User: The target is an Lrp/AsnC family transcriptional regulator from Actinomycetes.

Target sequence: MDEIDQTIVNLLRTDGRTSYAELARRVGLTAPSVQDRVTKLEKNGIITGYKAVVDSETIGLGITALIGIIPDNSADHLDICERLRAIPQIESCYFLAGVECYQLKVRVPKMGDLETLIHRVGAIPGVAQTRTTITLSTKWEDRPQPVPPEQAGP

Starting minibinder: GEEERRIRIRREGASPKSIAMSRMFQYVEEALERDDDLAITIDNNRLGEDSAELRVVLRRADDDDGDEVASRTYRAVRNEDGTISLRIRGRRR

Here is the predicted structure of the unmutated complex.
């Protein structure tokens, strides 16, 4: 990935609706040349998709919490992960090195929904304990990090 | 200081976990109504079918390390007569 591709990726991560004409103006190429580069980035799996970013509170998901999962000694970690994957309230699931095997970010409308979710997660076979921390606010999340300069190569 | 309460509950369809969870969330909601500057952590320990243990910790929200303001442990067990005993043990700063 060269320096021009890095700039295109950075611009699209900041504003995914940036037009080929605007990208071209920013990197000093023609719009067809930029379109070819973006198509390659998508085809090669460097750009994997485009999504709208929404305000969770505005769409009715007012409670955000982090749930750590502590397994028992005989837990089947893959089975736990698959059962967690089926729960749409879980937006993120990270497998951890340490006492907690999974760290989840969840969003639900109300405290009663969080109560139900904690019950459901805690009932998964192999889960010995959960630790839930209720967040007060999200300060930022999913902020795009610029492509490191060293990815351009020689 | 420490405080302890013991409650015996006779309620159709109730389980130790459902009783403990309901009481703990009531406490959480009441605490947040009185003081919206609290950070909350809930530990849910699996103990068995006829018992439950929950711990909640309240901390100052604007403190990076967050000194503990209060904590409560809810322990519930089903008695032989079908009632549920709920033990609530708490600490305050």
């Amino acid at each position: 990935m060269d320096e021009i591709d890095q700039t295109i990726v950075n611009l699209l991560r900041t504003d995914g609706r940036t037009s080929y004409a605007e990208l071209a103006r920013r990197v000093g190429l023609t719009a067809p040349s930029v379109q070819d580069r973006v198509t390659k980035l998508e085809k090669n799996g460097i750009i994997t998709g485009y999504k709208a970013v929404v305000d969770s509170e505005t769409i009715g998901l007012g409670i955000t919490a982090l749930i750590g999962i502590i397994p028992d000694n005989s837990a089947d970690h893959l089975d736990i992960c698959e059962r967690l994957r089926a729960i749409p309230q879980i937006e993120s699931c990270y497998f951890l090195a340490g006492v907690e095997c999974y760290q989840l970010k969840v969003r639900v409308p109300k405290m009663g929904d969080l109560e139900t979710l904690i019950h459901r997660v805690g009932a998964i076979p192999g889960v010995a304990q959960t630790r839930t921390t209720i967040t007060l606010s999200t300060k930022w999340e999913d902020r795009p990090q610029p492509v490191p300069p060293e990815q351009a190569g020689p | 200081g420490e405080e302890e309460r013991r409650i015996r509950i006779r309620r159709e369809g109730a389980s130790p976990k459902s009783i403990a969870m309901s009481r703990m969330f009531q406490y959480v909601e009441e605490a947040l109504e009185r003081d919206d500057d609290l950070a909350i952590t809930i530990d849910n320990n699996r103990l068995g079918e006829d018992s439950a243990e929950l711990r909640v910790v309240l901390r100052r929200a604007d403190d990076d390390d967050g000194d503990e303001v209060a904590s409560r442990t809810y322990r519930a067990v089903r008695n032989e007569d079908g009632t549920i005993s709920l033990r609530i043990r708490g600490r305050r700063r």

All structures and binding effects discussed here come from computation, not measurement.

What does p.Lys17Ala/p.Met21Leu/p.Thr83Ser do to the binder?

Advisor: This mutant is expected to enhance affinity and becomes the parent sequence. In the binder's first helix, Leu21 keeps methionine's contact with target Glu115 and also reaches target His119, which Lys17 lies against but Ala17 only grazes. Binder Asp43 gains packing against target Arg131, while position 83 stays off the interface. Leucine may fit the target helix better, though no replacement is isolated.

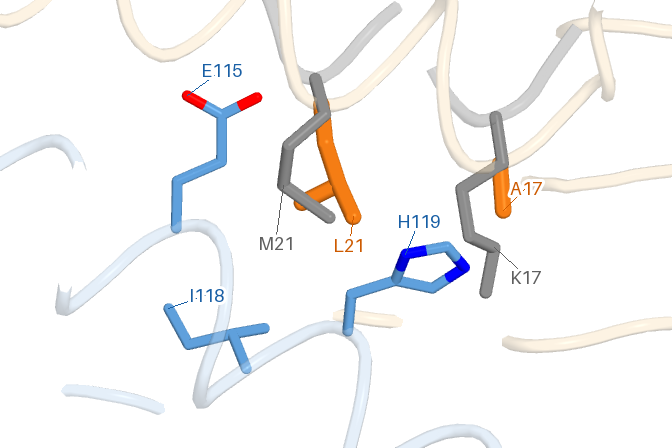
Replacements p.Met21Leu/p.Lys17Ala, with old side chains gray, new ones orange, and target Glu115, Ile118 and His119 blue. Throughout, dashed lines are the polar contacts of just the one model drawn; a bond that most other predictions lack is treated as absent in the text.

User: What about p.Phe25Leu/p.Arg46Lys?

Advisor: The pair is predicted to destabilize the complex greatly, leaving no reliable pose. In the parent sequence, binder Phe25 rests on target Met111, Leu114, Glu115 and Ile118, a mostly nonpolar patch that leucine may underfill. Binder Arg46 bonds to target Ala128 through its backbone, which lysine shares, so the lost ring is the likelier cause.

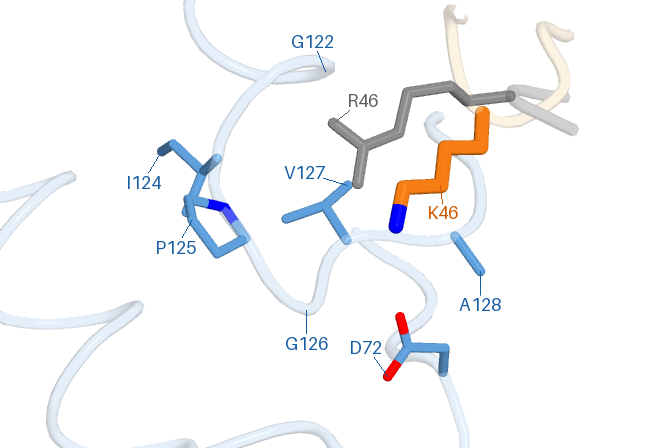
Replacement p.Arg46Lys near target Gly122, Ile124 and Ala128.

User: How does p.Ser22Arg fare?

Advisor: It is predicted to stabilize the complex and is carried forward. Binder Ser22 hardly reaches target Glu115, whereas arginine packs against it and forms a salt bridge and a hydrogen bond involving backbone. A long, positive side chain seems well suited to this acidic neighbor. Binder Ala17 also settles against target His119.

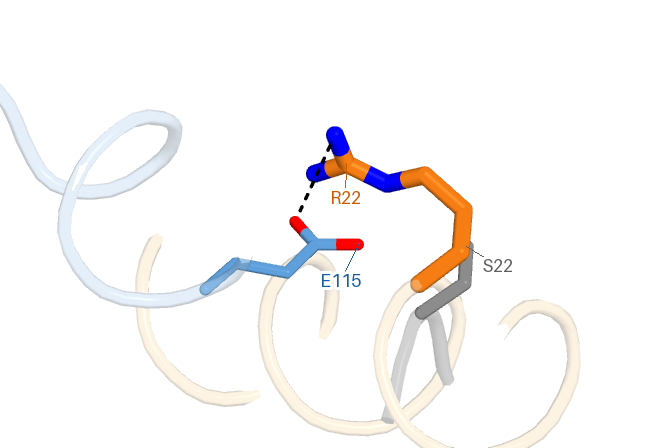
Replacement p.Ser22Arg beside target Glu115.

User: And p.Arg22Leu?

Advisor: Leucine is expected to reduce affinity sharply, so Arg22 stays. No dependable binding arrangement emerges. Leucine cannot reproduce the salt bridge to target Glu115, suggesting that nonpolar bulk is no substitute for charge here.

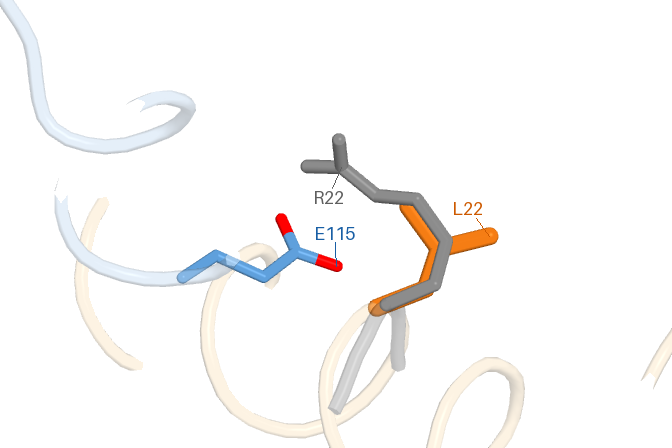
Replacement p.Arg22Leu beside target Glu115.

User: What happens with p.Asn44Leu/p.Leu47Met?

Advisor: This mutant is predicted to stabilize the complex greatly, and both replacements, in the binder's second strand, join the parent sequence. Leu44 keeps the backbone hydrogen bond to target Thr130 but loses asparagine's additional bonding and packing there. Met47 covers target His119 and Gly122, as leucine does, and extends to Ala123.

Binder Ile42 now meets target Ile118, although Ala17 and Asp43 lose packing and Arg46 loses its backbone bond. Better nonpolar coverage of the target helix may outweigh those losses, but neither replacement can be credited alone.

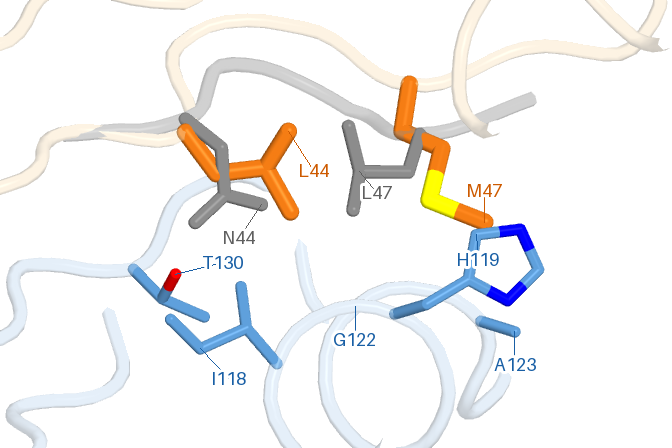
Replacements p.Asn44Leu/p.Leu47Met with target Ile118, His119, Gly122, Ala123 and Thr130.

User: What is the effect of p.Leu21Ala/p.Leu38Val/p.Leu44Phe?

Advisor: A large reduction in affinity is expected. Binder Ala21 loses leucine's packing on target His119 and only brushes Glu115, while position 38 still just skims target Leu136. Phe44 reaches target Ile118, but binder Ile42 loses that contact and Met47 leaves target His119 and Gly122. Alanine may open a gap while the ring displaces its neighbors.

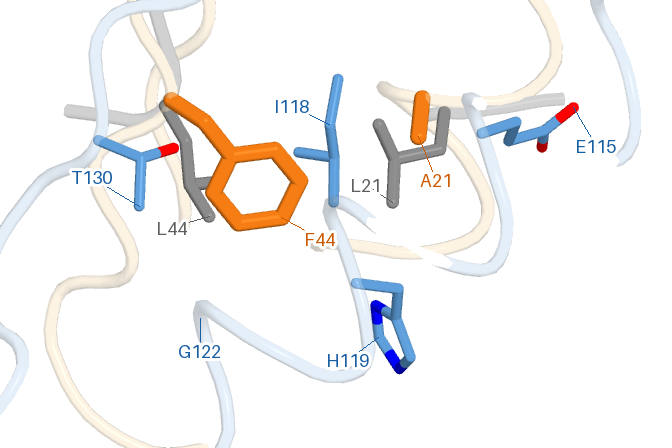
Replacements p.Leu44Phe/p.Leu21Ala with target Glu115, Ile118, His119, Gly122 and Thr130.

User: And p.Asn45Arg/p.Arg46Lys/p.Glu80Pro?

Advisor: Predicted affinity is about the same, so the parent sequence stands. Binder residue 45 only grazes target Ala128 and Gln129 either way, and positions 46 and 80 make no lasting target contact before or after. Tolerance of Lys46 here supports the earlier suspicion about losing Phe25.

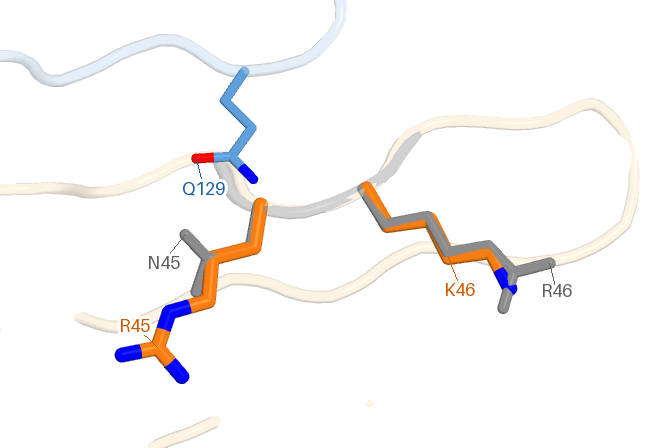
Replacements p.Asn45Arg/p.Arg46Lys near target Gln129.

User: What does p.Asn45Arg do alone?

Advisor: It is predicted to leave the stability of the complex essentially unchanged. Despite its length and charge, arginine engages target Ala128 and Gln129 no more than asparagine does.

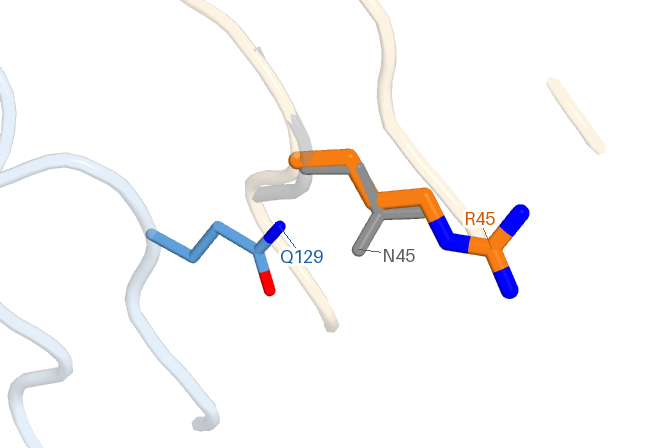
Replacement p.Asn45Arg near target Gln129.

User: How about p.Ala31Ser/p.Asn45Arg?

Advisor: No appreciable shift in affinity is expected, and neither replacement is kept. Position 31 of the binder helix has no persistent target contact as alanine or serine, and Arg45 remains peripheral.

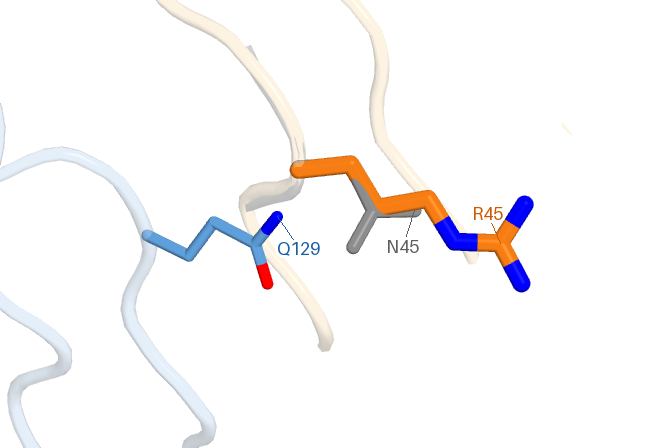
Replacement p.Asn45Arg in this mutant, with target Gln129.

User: What follows from p.Leu21Met/p.Glu29Arg/p.Met47Ile?

Advisor: Together they are predicted to destabilize the complex severely. Binder Met21 adds contact with target Ile118, but Ile42 loses it. Arg29 gives up glutamate's packing on target Met111, and Ile47 loses methionine's contacts with target His119, Gly122 and Ala123. Shorter, branched isoleucine may fit that surface poorly, though its share of the effect is unclear.

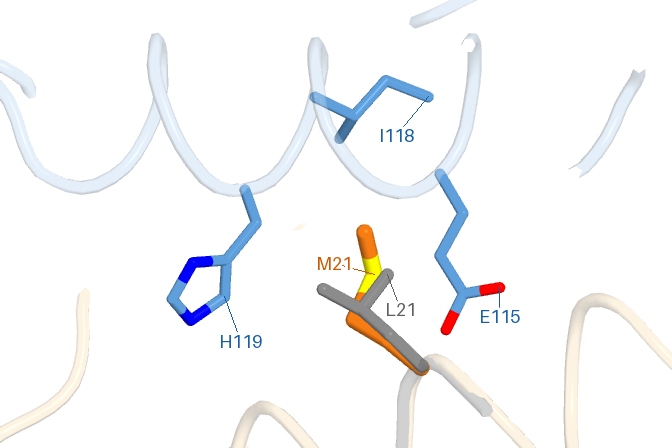
Replacement p.Leu21Met with target Glu115, Ile118 and His119.

User: And p.Leu21Tyr/p.Arg22Asp/p.Phe25His?

Advisor: This mutant is expected to reduce affinity greatly, and its placement on the target is uncertain. Asp22 would put a negative charge where arginine pairs with target Glu115. His25 would bring polarity to phenylalanine's nonpolar patch, and Tyr21 might crowd leucine's site by target His119. Any of these could contribute.

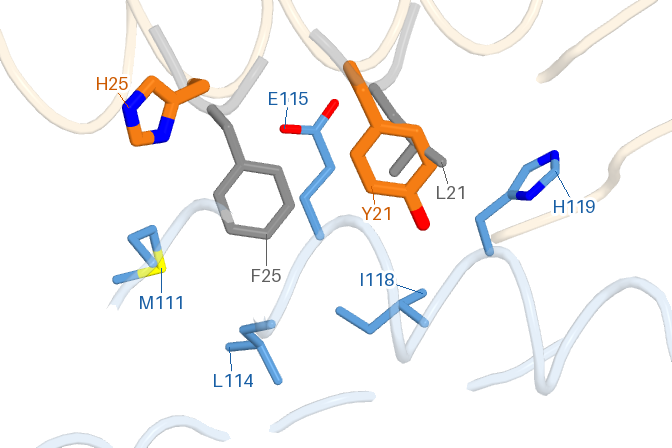
Replacements p.Phe25His/p.Leu21Tyr with target Met111, Leu114, Glu115, Ile118 and His119.

User: How does p.Met47Trp compare with the parent sequence?

Advisor: Tryptophan is predicted to destabilize the complex. It keeps none of methionine's packing on target His119, Gly122 and Ala123, and binder Ile42 parts from target Ile118. A new hydrogen bond and packing between binder Asn45 and target Gln129 apparently do not compensate. The rigid ring probably cannot settle where flexible methionine does.

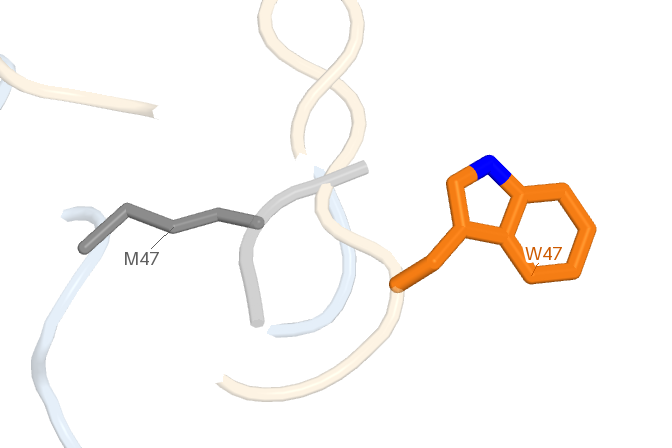
Replacement p.Met47Trp, with the old binder overlaid on the new pose and no target residue near enough to draw.

User: What about p.Ala17Gly/p.Leu21Trp/p.Arg22Val?

Advisor: Expected affinity falls steeply, with no trustworthy pose to inspect. Val22 cannot form arginine's salt bridge to target Glu115, and Trp21 may be too large for leucine's place against target Glu115 and His119. Ala17 makes little contact, but glycine there could loosen the binder helix.

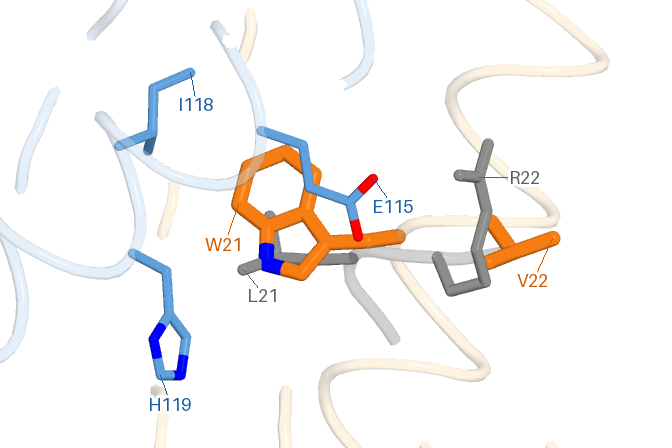
Replacements p.Leu21Trp/p.Arg22Val with target Glu115, Ile118 and His119.

User: What does p.Leu38Tyr/p.Ile42Ser do?

Advisor: It is predicted to destabilize the complex strongly. Binder Tyr38, like leucine, scarcely meets target Leu136. Ser42 keeps the backbone bond to target Thr132 but loses isoleucine's packing on Ile118. Binder Met47 also leaves target His119 and Gly122, and Thr41 leaves target Arg131, although binder Ser18, Leu21 and Asp43 gain packing. Small, polar serine may leave the nonpolar center underfilled, but its effect is not isolated.

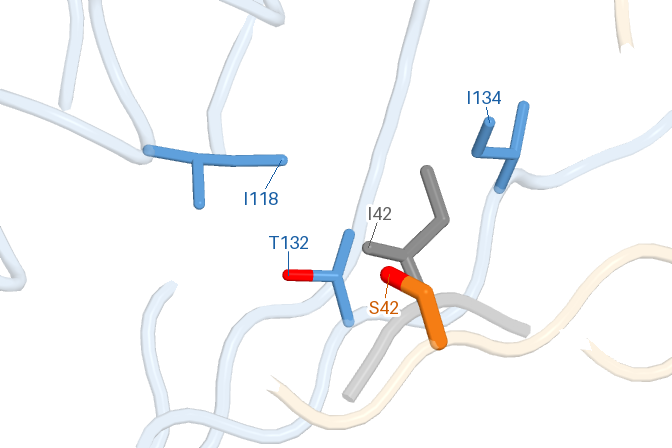
Replacement p.Ile42Ser with target Ile118, Thr132 and Ile134.

User: And p.Thr41Val?

Advisor: Affinity is expected to stay roughly level, so Thr41 remains. Valine loses threonine's packing on target Arg131 and only skims Thr132 and Thr133. The binder also loses Asp43's salt bridge, Leu44's backbone bond and Ile42's contact with target Ile118. New packing by binder Ala39, Ile42 and Leu44, on target Leu136, Thr132 and Gln129 respectively, may offset this.

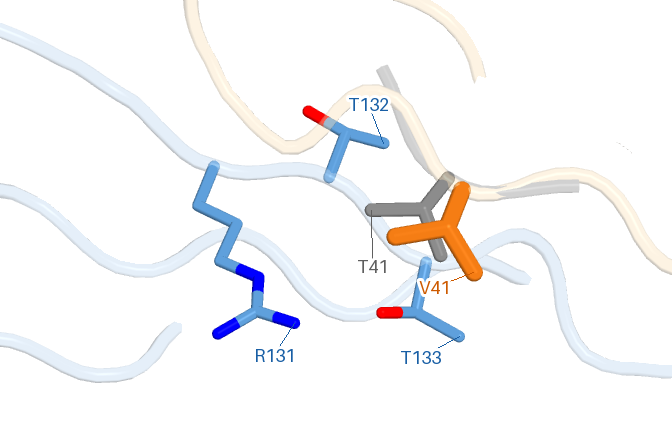
Replacement p.Thr41Val with target Arg131, Thr132 and Thr133.

User: What happens with p.Leu44Met/p.Ala61Leu?

Advisor: These replacements are expected to reduce affinity. Binder loop residue 61 rests on target Leu136 either way. Met44 keeps the backbone bond to target Thr130 and reaches Ile118, but binder Ile42 loses that contact and Met47 loses target Ala123. Binder Asn45 and Arg46 gain hydrogen bonds, apparently too little to compensate. As with phenylalanine, a longer side chain at 44 may compete with Ile42.

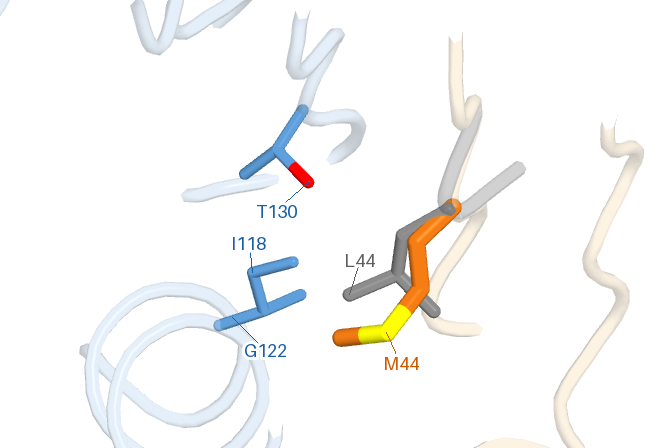
Replacement p.Leu44Met with target Ile118, Gly122 and Thr130.

User: Which design is best overall?

Advisor: It is the one carrying p.Lys17Ala/p.Met21Leu/p.Ser22Arg/p.Asn44Leu/p.Leu47Met/p.Thr83Ser. This combination is expected to enhance affinity greatly over the start, and its interface is confidently modelled.

Final sequence: GEEERRIRIRREGASPASIALRRMFQYVEEALERDDDLAITIDLNRMGEDSAELRVVLRRADDDDGDEVASRTYRAVRNEDGSISLRIRGRRR

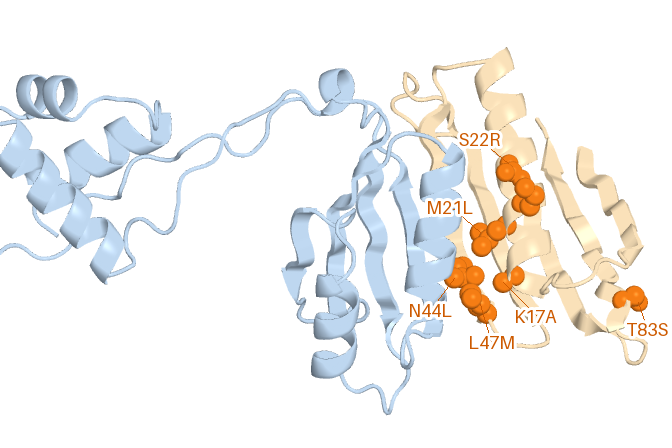
The whole final complex, with the target pale blue, the binder pale orange and side chains that differ from the start as orange spheres.

User: What does this target want from a binder?

Advisor: The predictions favor a helix lying against the target's helix, and a strand pairing with its strand. On the binder helix, they favor positive Arg22 opposite target Glu115, the clearest individual gain. Evidence from combined replacements supports aromatic Phe25 on the nonpolar patch, medium-sized Leu21 by target His119, and Glu29 against target Met111.

On the strand, binder Ile40, Ile42 and Leu44 form backbone hydrogen bonds with target Ile134, Thr132 and Thr130, while Asp43 pairs with target Arg131. The favored side chains are nonpolar Ile42 against target Ile118, a leucine at 44 that appears to leave it room, and flexible Met47 across target His119, Gly122 and Ala123.

Binder positions 31, 41, 45, 46 and 80 tolerate the replacements tried in this design. The predictions argue against losing the positive charge at 22 or placing tryptophan at 47. Less certainly, they disfavor smaller or polar residues at 25 and 42, very small or bulky ones at 21, longer ones at 44, and isoleucine at 47.